Nanobody variants against bacterial UDP-glucose 6-dehydrogenase

Target, bacterial UDP-glucose 6-dehydrogenase (possibly a single domain): MKVCVIGTGYVGLVSGVCFAEIGNTVFCVDKDKDKIKLLKAGKVPIFEEGLVELIKKDIKNGNLVFNSDTGNAIKKSEIIFIGEA

Starting nanobody, numbered sequentially like the target: QVQLVESGGGLVQPGGSLRLSCAASGFTSSDYFMGWFRQDPGKEREFVAALLSYIDGTAYADSVKGRFTISRDNAKNTLYLQMNNPKPEDTAVYYCARTGPGGFLSPGSGEGYWGQGTQVTVSS

Backbone model:
């Protein structure tokens, strides 16, 4: 399934990785282009044991995609998930 | 209870303008992701525009960028879609939507809260 996760804070990153690990194609989006650039390189701004390794794995296998074009990600996705409370 | 009621649809000529409204009740609209979707008969709902509550921004489908503007009036708890320079391909039923419990919205399966829709017809 294609899932758009809006927001790359703690909830968005953890949820996005979990969705990717269970077999979804996940578009994690944020308007902050500098943050998206770091995430694409596997540089995660939060400390969570094992998270960086999972992000790198899921980027490499194509199940986790970081992008700043929110409209395109929403259009492509079957489910939209808000990564902020 | 959560309710979304769309209005303002109708017939518009290419190059004209039309403003759609979505009156929200049972919740504060500024607290949620809200958006406009549209549907042709026999097809799934397609994304048009959204207000991104947590990052105070907007998102648009490429097909409407520069022509449509999403906005909100917090005093009236109402979401708007300003449709400028509409084209015949913009003819559709327009739906207002909000994420449901848990923060999910699914245009295809109907997850989330959806209004009844308002018909927009663009003719020459």
């Amino acid at each position: 399934m294609k899932v758009c996760v809006i927001g790359t804070g703690y909830v968005g990153l953890v949820s996005g990785v979990c969705f990717a690990e269970i077999g979804n194609t996940v578009f994690c989006v944020d308007k902050d282009k500098d943050k998206i650039k770091l995430l694409k390189a596997g540089k995660v701004p939060i400390f969570e044991e094992g998270l960086v390794e999972l992000i790198k794995k899921d980027i490499k296998n194509g199940n986790l995609v970081f992008n700043s074009d929110t409209g395109n990600a929403i259009k492509k996705s079957e489910i939209i998930f808000i990564g902020e409370a | 209870q959560v309710q979304l009621v769309e209005s303002g649809g109708g017939l518009v000529q290419p190059g004209g303008s039309l403003r759609l409204s979505c009156a929200a009740s049972g919740f504060t609209s500024s607290d949620y992701f809200m958006g406009w979707f549209r549907q042709d008969p026999g097809k799934e709902r397609e994304f048009v525009a959204a207000l991104l509550s947590y990052i105070d921004g907007t998102a648009y489908a490429d097909s409407v960028k520069g022509r449509f503007t999403i906005s909100r009036d917090n005093a009236k708890n109402t979401l708007y879609l300003q449709m400028n320079n509409p084209k015949p391909e913009d003819t559709a039923v327009y739906y207002c939507a909000r994420t449901g419990p848990g923060g999910f919205l699914s245009p295809g399966s109907g997850e989330g809260y959806w209004g009844q829709g308002t018909q927009v017809t663009v003719s020459s």

Everything said here about structure and binding comes from computed predictions, not from measurements.

1. Problem: Binder Ile55, in CDR2, rests against target Lys31. What does Ile55Asp do? Solution: The modelled interface improves, and this variant becomes the reference, the best design so far and the basis for further mutations. Asp55 only grazes Lys31, but a negative charge probably suits the surroundings of that lysine better than a hydrocarbon does.

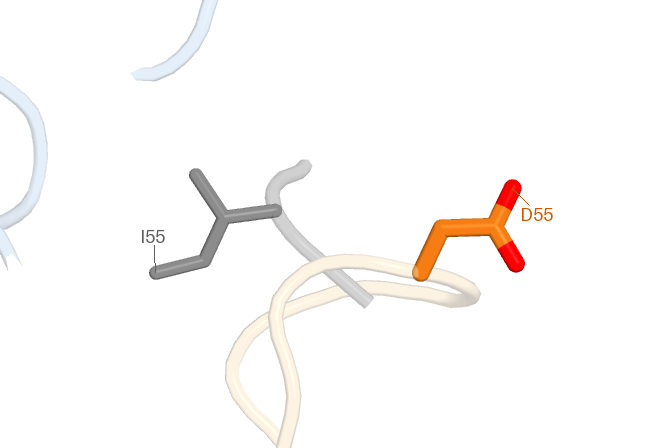
Ile55Asp with the old binder laid onto the new pose, the old side chain gray and the new orange; target residues, otherwise blue, are too distant to be drawn. The close-ups each come from a single predicted structure, whose polar contacts are dashed; the discussion ignores those that don't recur across predictions.

2. Problem: In CDR3, Gly103 forms a backbone hydrogen bond with target Ile82, while Phe104 lies against target Phe19, Ile79 and Phe81. How do Gly103Met and Phe104Glu fare together? Solution: The modelled interface deteriorates sharply, and the reference stands. No reliable pose emerges. Placing a carboxylate among hydrophobic residues is a likely cause, though the two mutations are not separated.

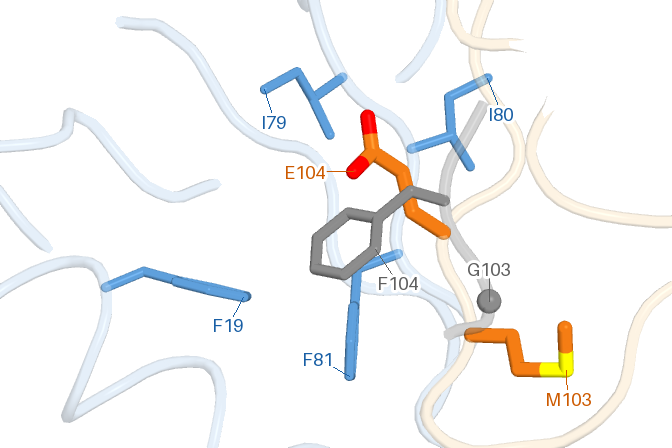
Phe104Glu and Gly103Met beside target Phe19, Ile79, Ile80 and Phe81.

3. Problem: Phe33, in CDR1, touches target Ile6, Ile74 and Ile82, and binder Phe104 meets target Phe19, Ile79 and Phe81. What follows from Phe33Leu with Phe104Ala? Solution: The modelled interface deteriorates, so neither is kept. Leu33 retains only Ile82, Ala104 misses Phe19, and binder Phe37 and Leu105 lose their packing against target Ile80. Binder Ser106 gains contact with target Ile79, but the smaller side chains probably leave too much hydrophobic surface uncovered.

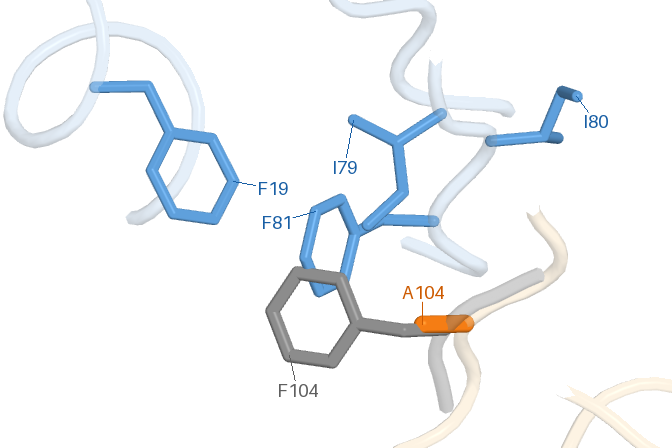
Phe104Ala with target Phe19, Ile79, Ile80 and Phe81.

4. Problem: Leu105, in CDR3, holds the target's strand residue Ile80 through both packing and a backbone hydrogen bond. What is the effect of Leu105Phe? Solution: The modelled interface deteriorates severely, and leucine stays. The binder can no longer be placed with confidence. Since both residues are hydrophobic, the likely trouble is the size and rigidity of the ring, right where the two backbones pair.

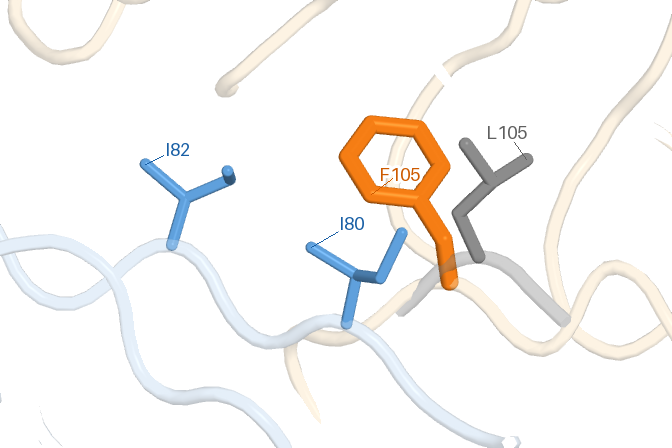
Leu105Phe near target Ile80 and Ile82.

5. Problem: Neither Asp31 in CDR1 nor Gly57 in CDR2 has a consistent partner on the target. What happens with Asp31Asn and Gly57Ser? Solution: Together they improve the modelled interface and enter the reference. Binder Asn31 forms a hydrogen bond to the backbone of target Glu84, and Ser57 brushes target Lys31, while binder Pro107 loses its packing against target Ile80. Replacing an acid with a neutral hydrogen-bond donor near a glutamate plausibly helps, but the serine may contribute too.

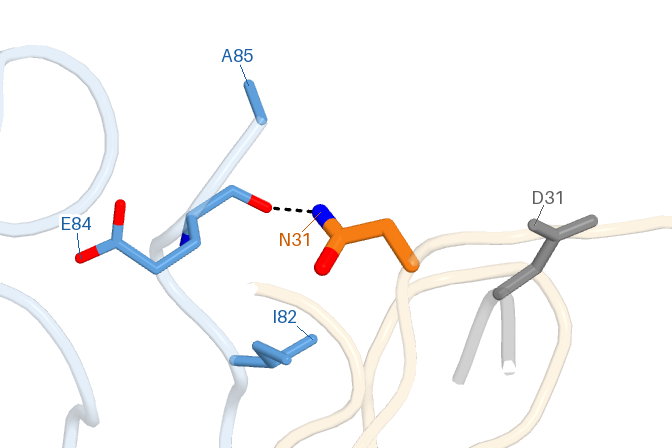
Asp31Asn with target Ile82, Glu84 and Ala85.

6. Problem: Binder Phe33 now contacts target Ile6, Ile74 and Ile80, and Tyr54 in CDR2 leans on target Glu84. How does a variant with Phe33Ser and Tyr54His compare? Solution: Its modelled interface deteriorates greatly, and it is dropped. There is no dependable pose to inspect. A small polar serine seems a poor cover for a cluster of isoleucines, although the histidine's share is unknown.

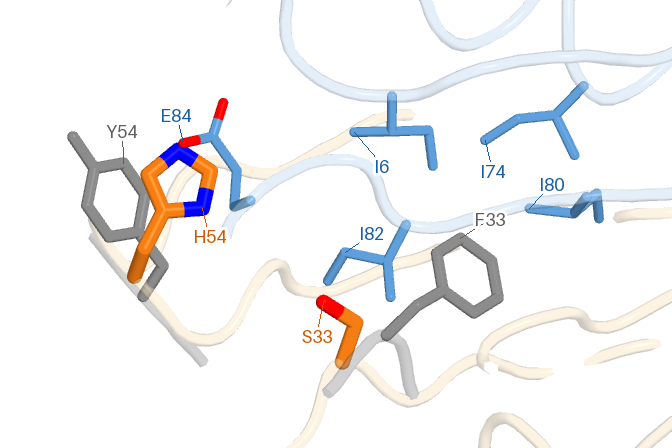
Phe33Ser and Tyr54His laid onto the earlier pose, with target Ile6, Ile74, Ile80, Ile82 and Glu84.

7. Problem: Binder Phe33 sits against the same isoleucines, and Gly102 in CDR3 just reaches target Phe81. What do Phe33Tyr and Gly102Trp bring? Solution: They bring a large deterioration of the modelled interface, and the reference holds. The prediction settles on no trustworthy arrangement. The tyrosine hydroxyl may be buried without a partner, or tryptophan may not fit where the loop had a flexible glycine.

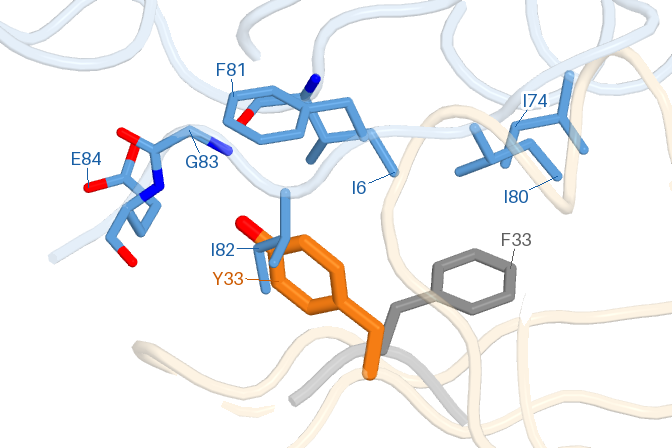
Phe33Tyr laid onto the earlier pose, among target residues including Ile6, Ile74, Ile80 and Ile82.

8. Problem: Binder Leu105 pairs with and lies against target Ile80, while Pro107, further along CDR3, skims target Glu78. What comes of Leu105Asp plus Pro107Tyr? Solution: The modelled interface deteriorates steeply, and both are discarded. The binder's position becomes uncertain. Aspartate would be costly to strip of water beside Ile80, and the bulky tyrosine could add a problem of its own.

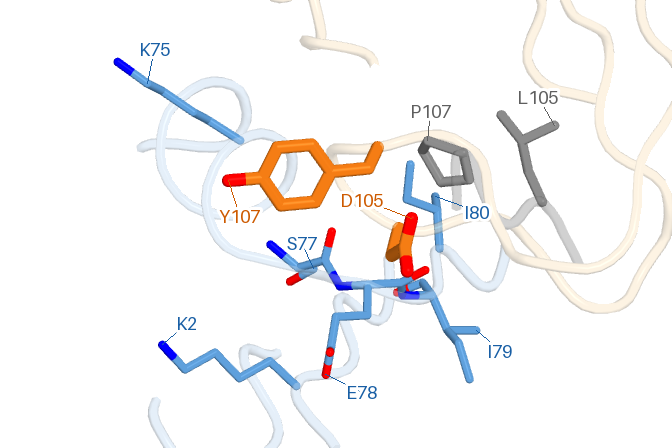
Leu105Asp and Pro107Tyr laid onto the earlier pose, near target residues including Glu78, Ile79 and Ile80.

9. Problem: Binder Ser57 lightly touches target Lys31, and binder Phe104 engages target Phe19, Ile79 and Phe81. What is the result of Ser57Pro with Phe104Arg? Solution: This pair makes the modelled interface deteriorate heavily and is not kept. Target Lys31 gains packing from Pro57 and a salt bridge from binder Asp56, and binder Pro107 meets target Ile80 again. Arg104 keeps Ile79 and Phe81 but loses Phe19. A charge in that hydrophobic patch probably outweighs the added contacts, though proline could also strain CDR2.

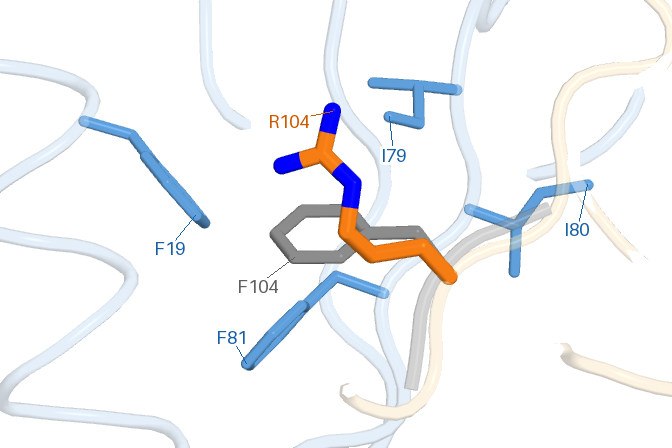
Phe104Arg beside target Phe19, Ile79, Ile80 and Phe81.

10. Problem: Binder Gly103 and Leu105 make backbone hydrogen bonds to target Ile82 and Ile80 respectively, with the leucine also packing there. How do Gly103Ala and Leu105Ile perform? Solution: The modelled interface deteriorates, leaving the reference in place. Both positions keep their contacts, yet Phe104 between them loses target Phe19. The added methyl group or the branching of isoleucine near the backbone may tilt this stretch of CDR3.

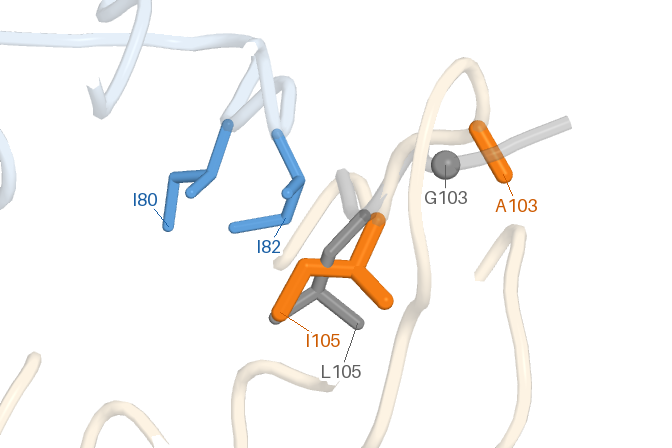
Leu105Ile and Gly103Ala with target Ile80 and Ile82.

11. Problem: Binder Tyr54 rests on target Glu84, and binder Pro107 has only marginal contact with target Glu78. What do Tyr54Ser and Pro107Ile do? Solution: The modelled interface improves, and both are carried forward. Ser54 has no lasting contact, whereas Ile107 forms a backbone hydrogen bond with Glu78 and packs against target Glu78 and Ile80. Binder Ser106 gives up its own bond to Glu78. Unlike proline, isoleucine has a backbone NH to donate, which may extend the pairing along the target strand, although neither mutation is tested alone.

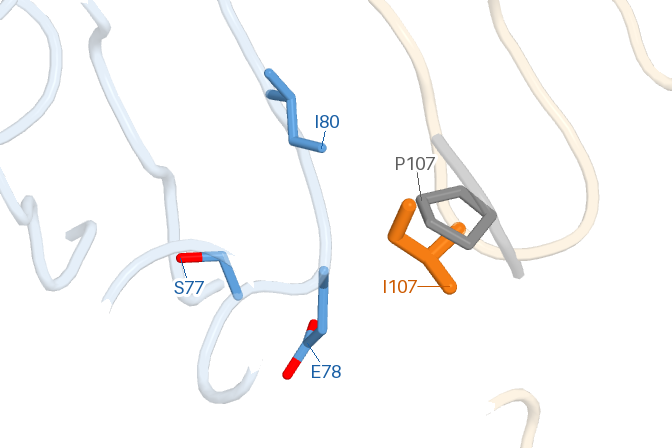
Pro107Ile next to target Ser77, Glu78 and Ile80.

12. Problem: Leu52, in CDR2, only just reaches target Ile6 and Ile82. What does Leu52Phe change? Solution: With phenylalanine the modelled interface deteriorates, so leucine remains. Phe52 settles against target Ile6, Thr70 and Ile82, but binder Phe33 loses target Ile6 and Ile74. The two rings appear to compete for one surface, so that one residue's gain comes at its neighbour's expense.

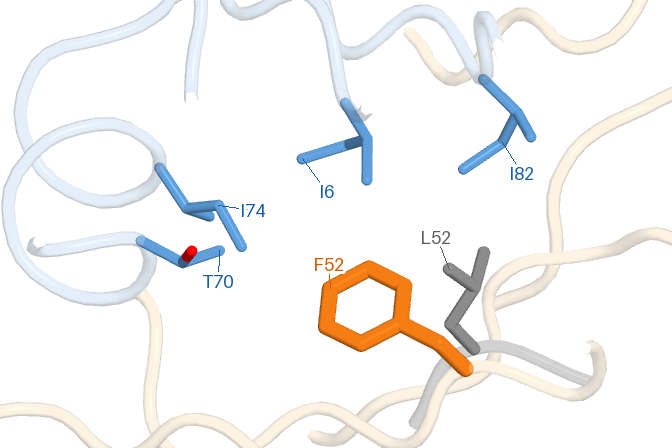
Leu52Phe with target Ile6, Thr70, Ile74 and Ile82.

13. Problem: Tyr32, in CDR1, makes glancing contact with target Ile82. How does Tyr32Met fare? Solution: The modelled interface is essentially unchanged, and the reference keeps tyrosine. Met32 finds no regular partner, which suggests that this side chain contributes little to the interface.

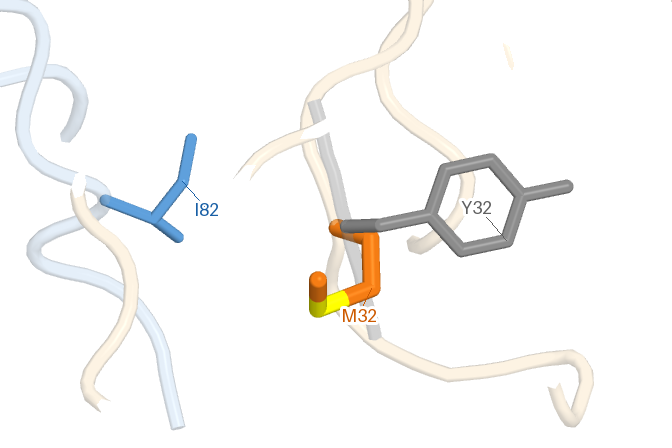
Tyr32Met near target Ile82.

14. Problem: In the current reference, binder Asn31 grazes target Glu84 and Ala85, while binder Ile107 bonds to the backbone of target Glu78 and packs against it and Ile80. What follows from Asn31Phe and Ile107Arg? Solution: The modelled interface deteriorates sharply, and neither is adopted. Phe31 lies against target Ile82, Glu84 and Ala85. Arg107 keeps the backbone bond and adds a hydrogen bond to the backbone of target Ile74, but loses the isoleucine's packing. That loss may matter, though the contacts do not readily explain so large a decline.

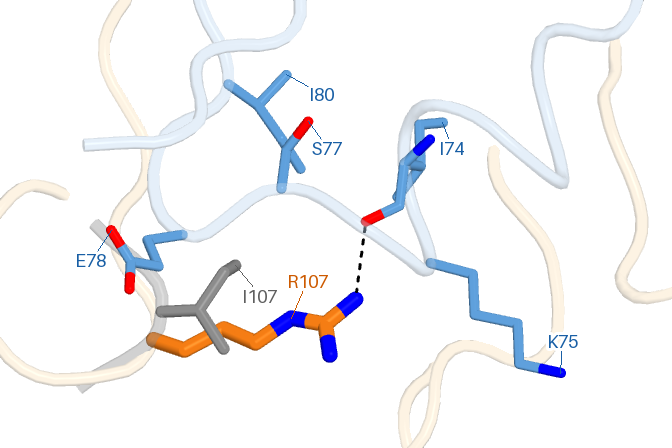
Ile107Arg among target Ile74, Lys75, Ser77, Glu78 and Ile80.

15. Problem: Binder Gly103 meets target Ile82 through a backbone hydrogen bond. What is the effect of Gly103Leu? Solution: The modelled interface holds about level, and the reference keeps glycine. Leu103 preserves the bond, and both it and binder Leu52 now pack against Ile82, while binder Leu105 loses its packing against target Ile80. The gains and the loss may cancel. There seems to be room for a side chain here, which points suspicion toward the partner mutations in variants 2 and 10.

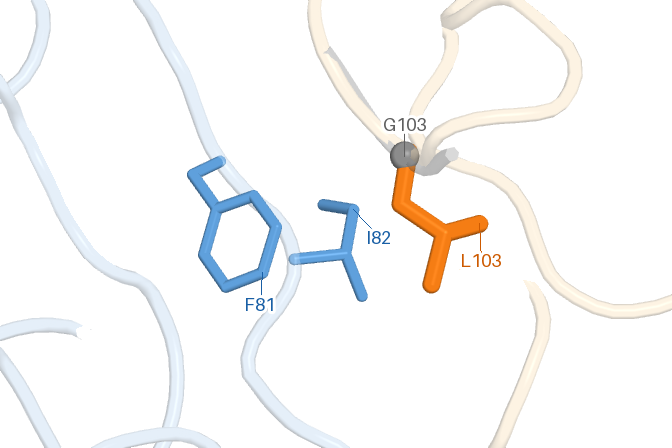
Gly103Leu beside target Phe81 and Ile82.

16. Problem: Binder Phe104 currently contacts target Phe19 and Phe81, and binder Leu105 bonds to and rests on target Ile80. How do Phe104Trp and Leu105Ile compare with the reference? Solution: The modelled interface deteriorates greatly, and the variant is set aside. Trp104 touches target Ile79 and Phe81 but not Phe19, and Ile105 keeps only its backbone bond. Binder Ser54 gains a hydrogen bond to target Glu84. A poorer fit of CDR3 is the likely cause, and either mutation could be responsible.

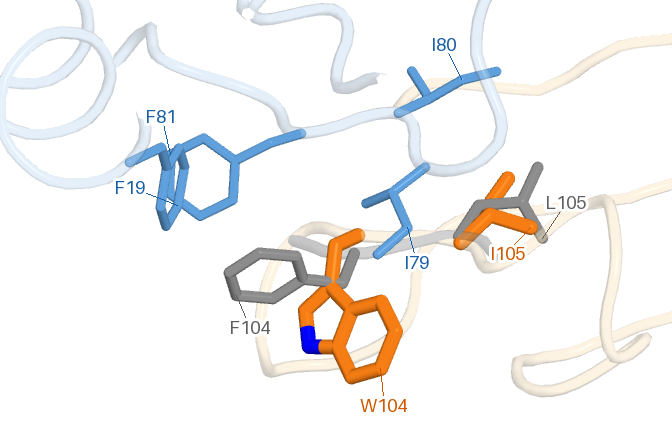
Phe104Trp and Leu105Ile with target Phe19, Ile79, Ile80 and Phe81.

17. Problem: Binder Leu105 engages target Ile80 by both hydrogen bonding and packing. What does Leu105Tyr do? Solution: A severe deterioration of the modelled interface results, and leucine is retained. As with phenylalanine, no convincing pose appears. These two single mutations suggest that an aromatic ring does not fit here, with or without a hydroxyl.

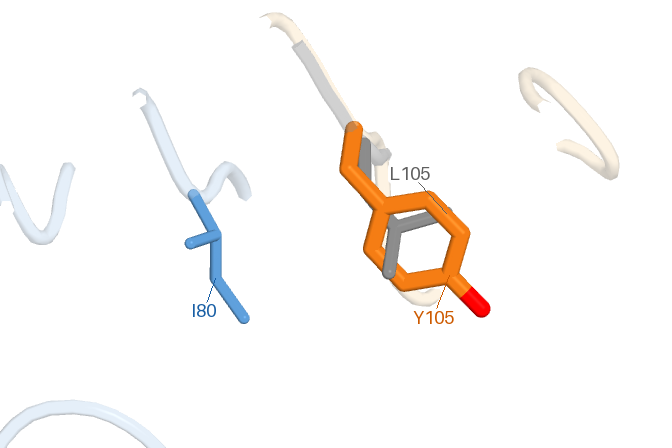
Leu105Tyr near target Ile80.

18. Problem: Ala59, in CDR2, touches the target's helix residue Thr70, and binder Phe104 lies against target Phe19 and Phe81. What happens with Ala59Thr and Phe104Met? Solution: The modelled interface improves, and this variant becomes the reference. Thr59 stays on Thr70, and Met104 reaches target Phe19, Ile79 and Phe81 together. Binder Phe47 and Leu105 lose their packing against target Gly71 and Ile80 respectively. Flexible, uncharged methionine may follow the patch better than a ring does, though the threonine could share the credit.

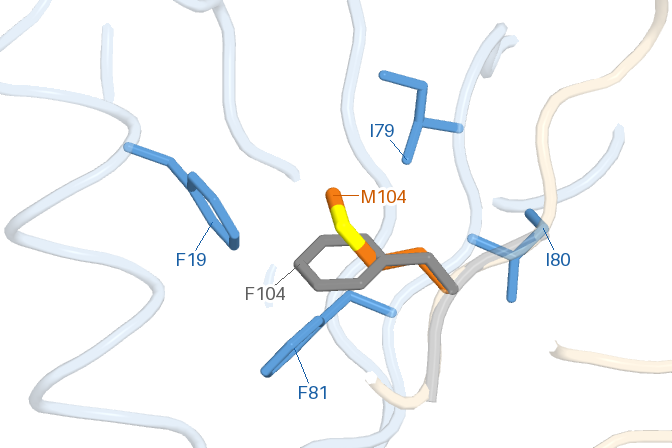
Phe104Met with target Phe19, Ile79, Ile80 and Phe81.

Variant 18 is the best overall, with a confidently modelled interface that is greatly improved over the start. It carries Asp31Asn, Tyr54Ser, Ile55Asp, Gly57Ser, Ala59Thr, Phe104Met and Pro107Ile.

Final sequence: QVQLVESGGGLVQPGGSLRLSCAASGFTSSNYFMGWFRQDPGKEREFVAALLSSDDSTTYADSVKGRFTISRDNAKNTLYLQMNNPKPEDTAVYYCARTGPGGMLSIGSGEGYWGQGTQVTVSS

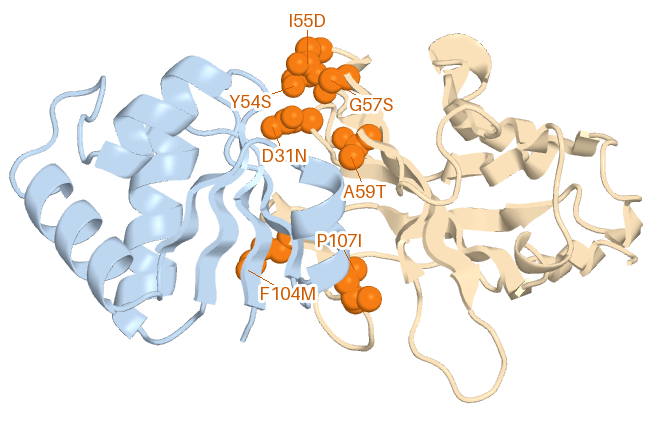
The final complex, with the target pale blue, the binder pale orange and side chains that differ from the start as orange spheres.

Against this target, the predictions favor a CDR3 that pairs its backbone at positions 103, 105 and 107 with target Ile82, Ile80 and Glu78. Position 103 accepts glycine or leucine, 105 does best with leucine, and the best designs have isoleucine at 107. Position 104 is best filled by methionine or phenylalanine, hydrophobic side chains that reach target Phe19 as well as Phe81. Every variant seen to lose the Phe19 contact fares worse.

The predictions also favor binder Phe33 over target Ile6, Ile74, Ile80 and Ile82, supported by framework Phe47 on Ile74 and CDR3 Thr99 on Ile82. Polar residues suit the edges: in the final model, binder Asp55 forms a salt bridge with target Lys31, and binder Thr59 rests on target Thr70.

The clearest things to avoid in the binder are aromatic rings at 105 and phenylalanine at 52. On the weaker evidence of paired mutations, the predictions also disfavor replacing Phe33, putting a charge at 104, 105 or 107, using alanine or tryptophan at 104, and using isoleucine at 105.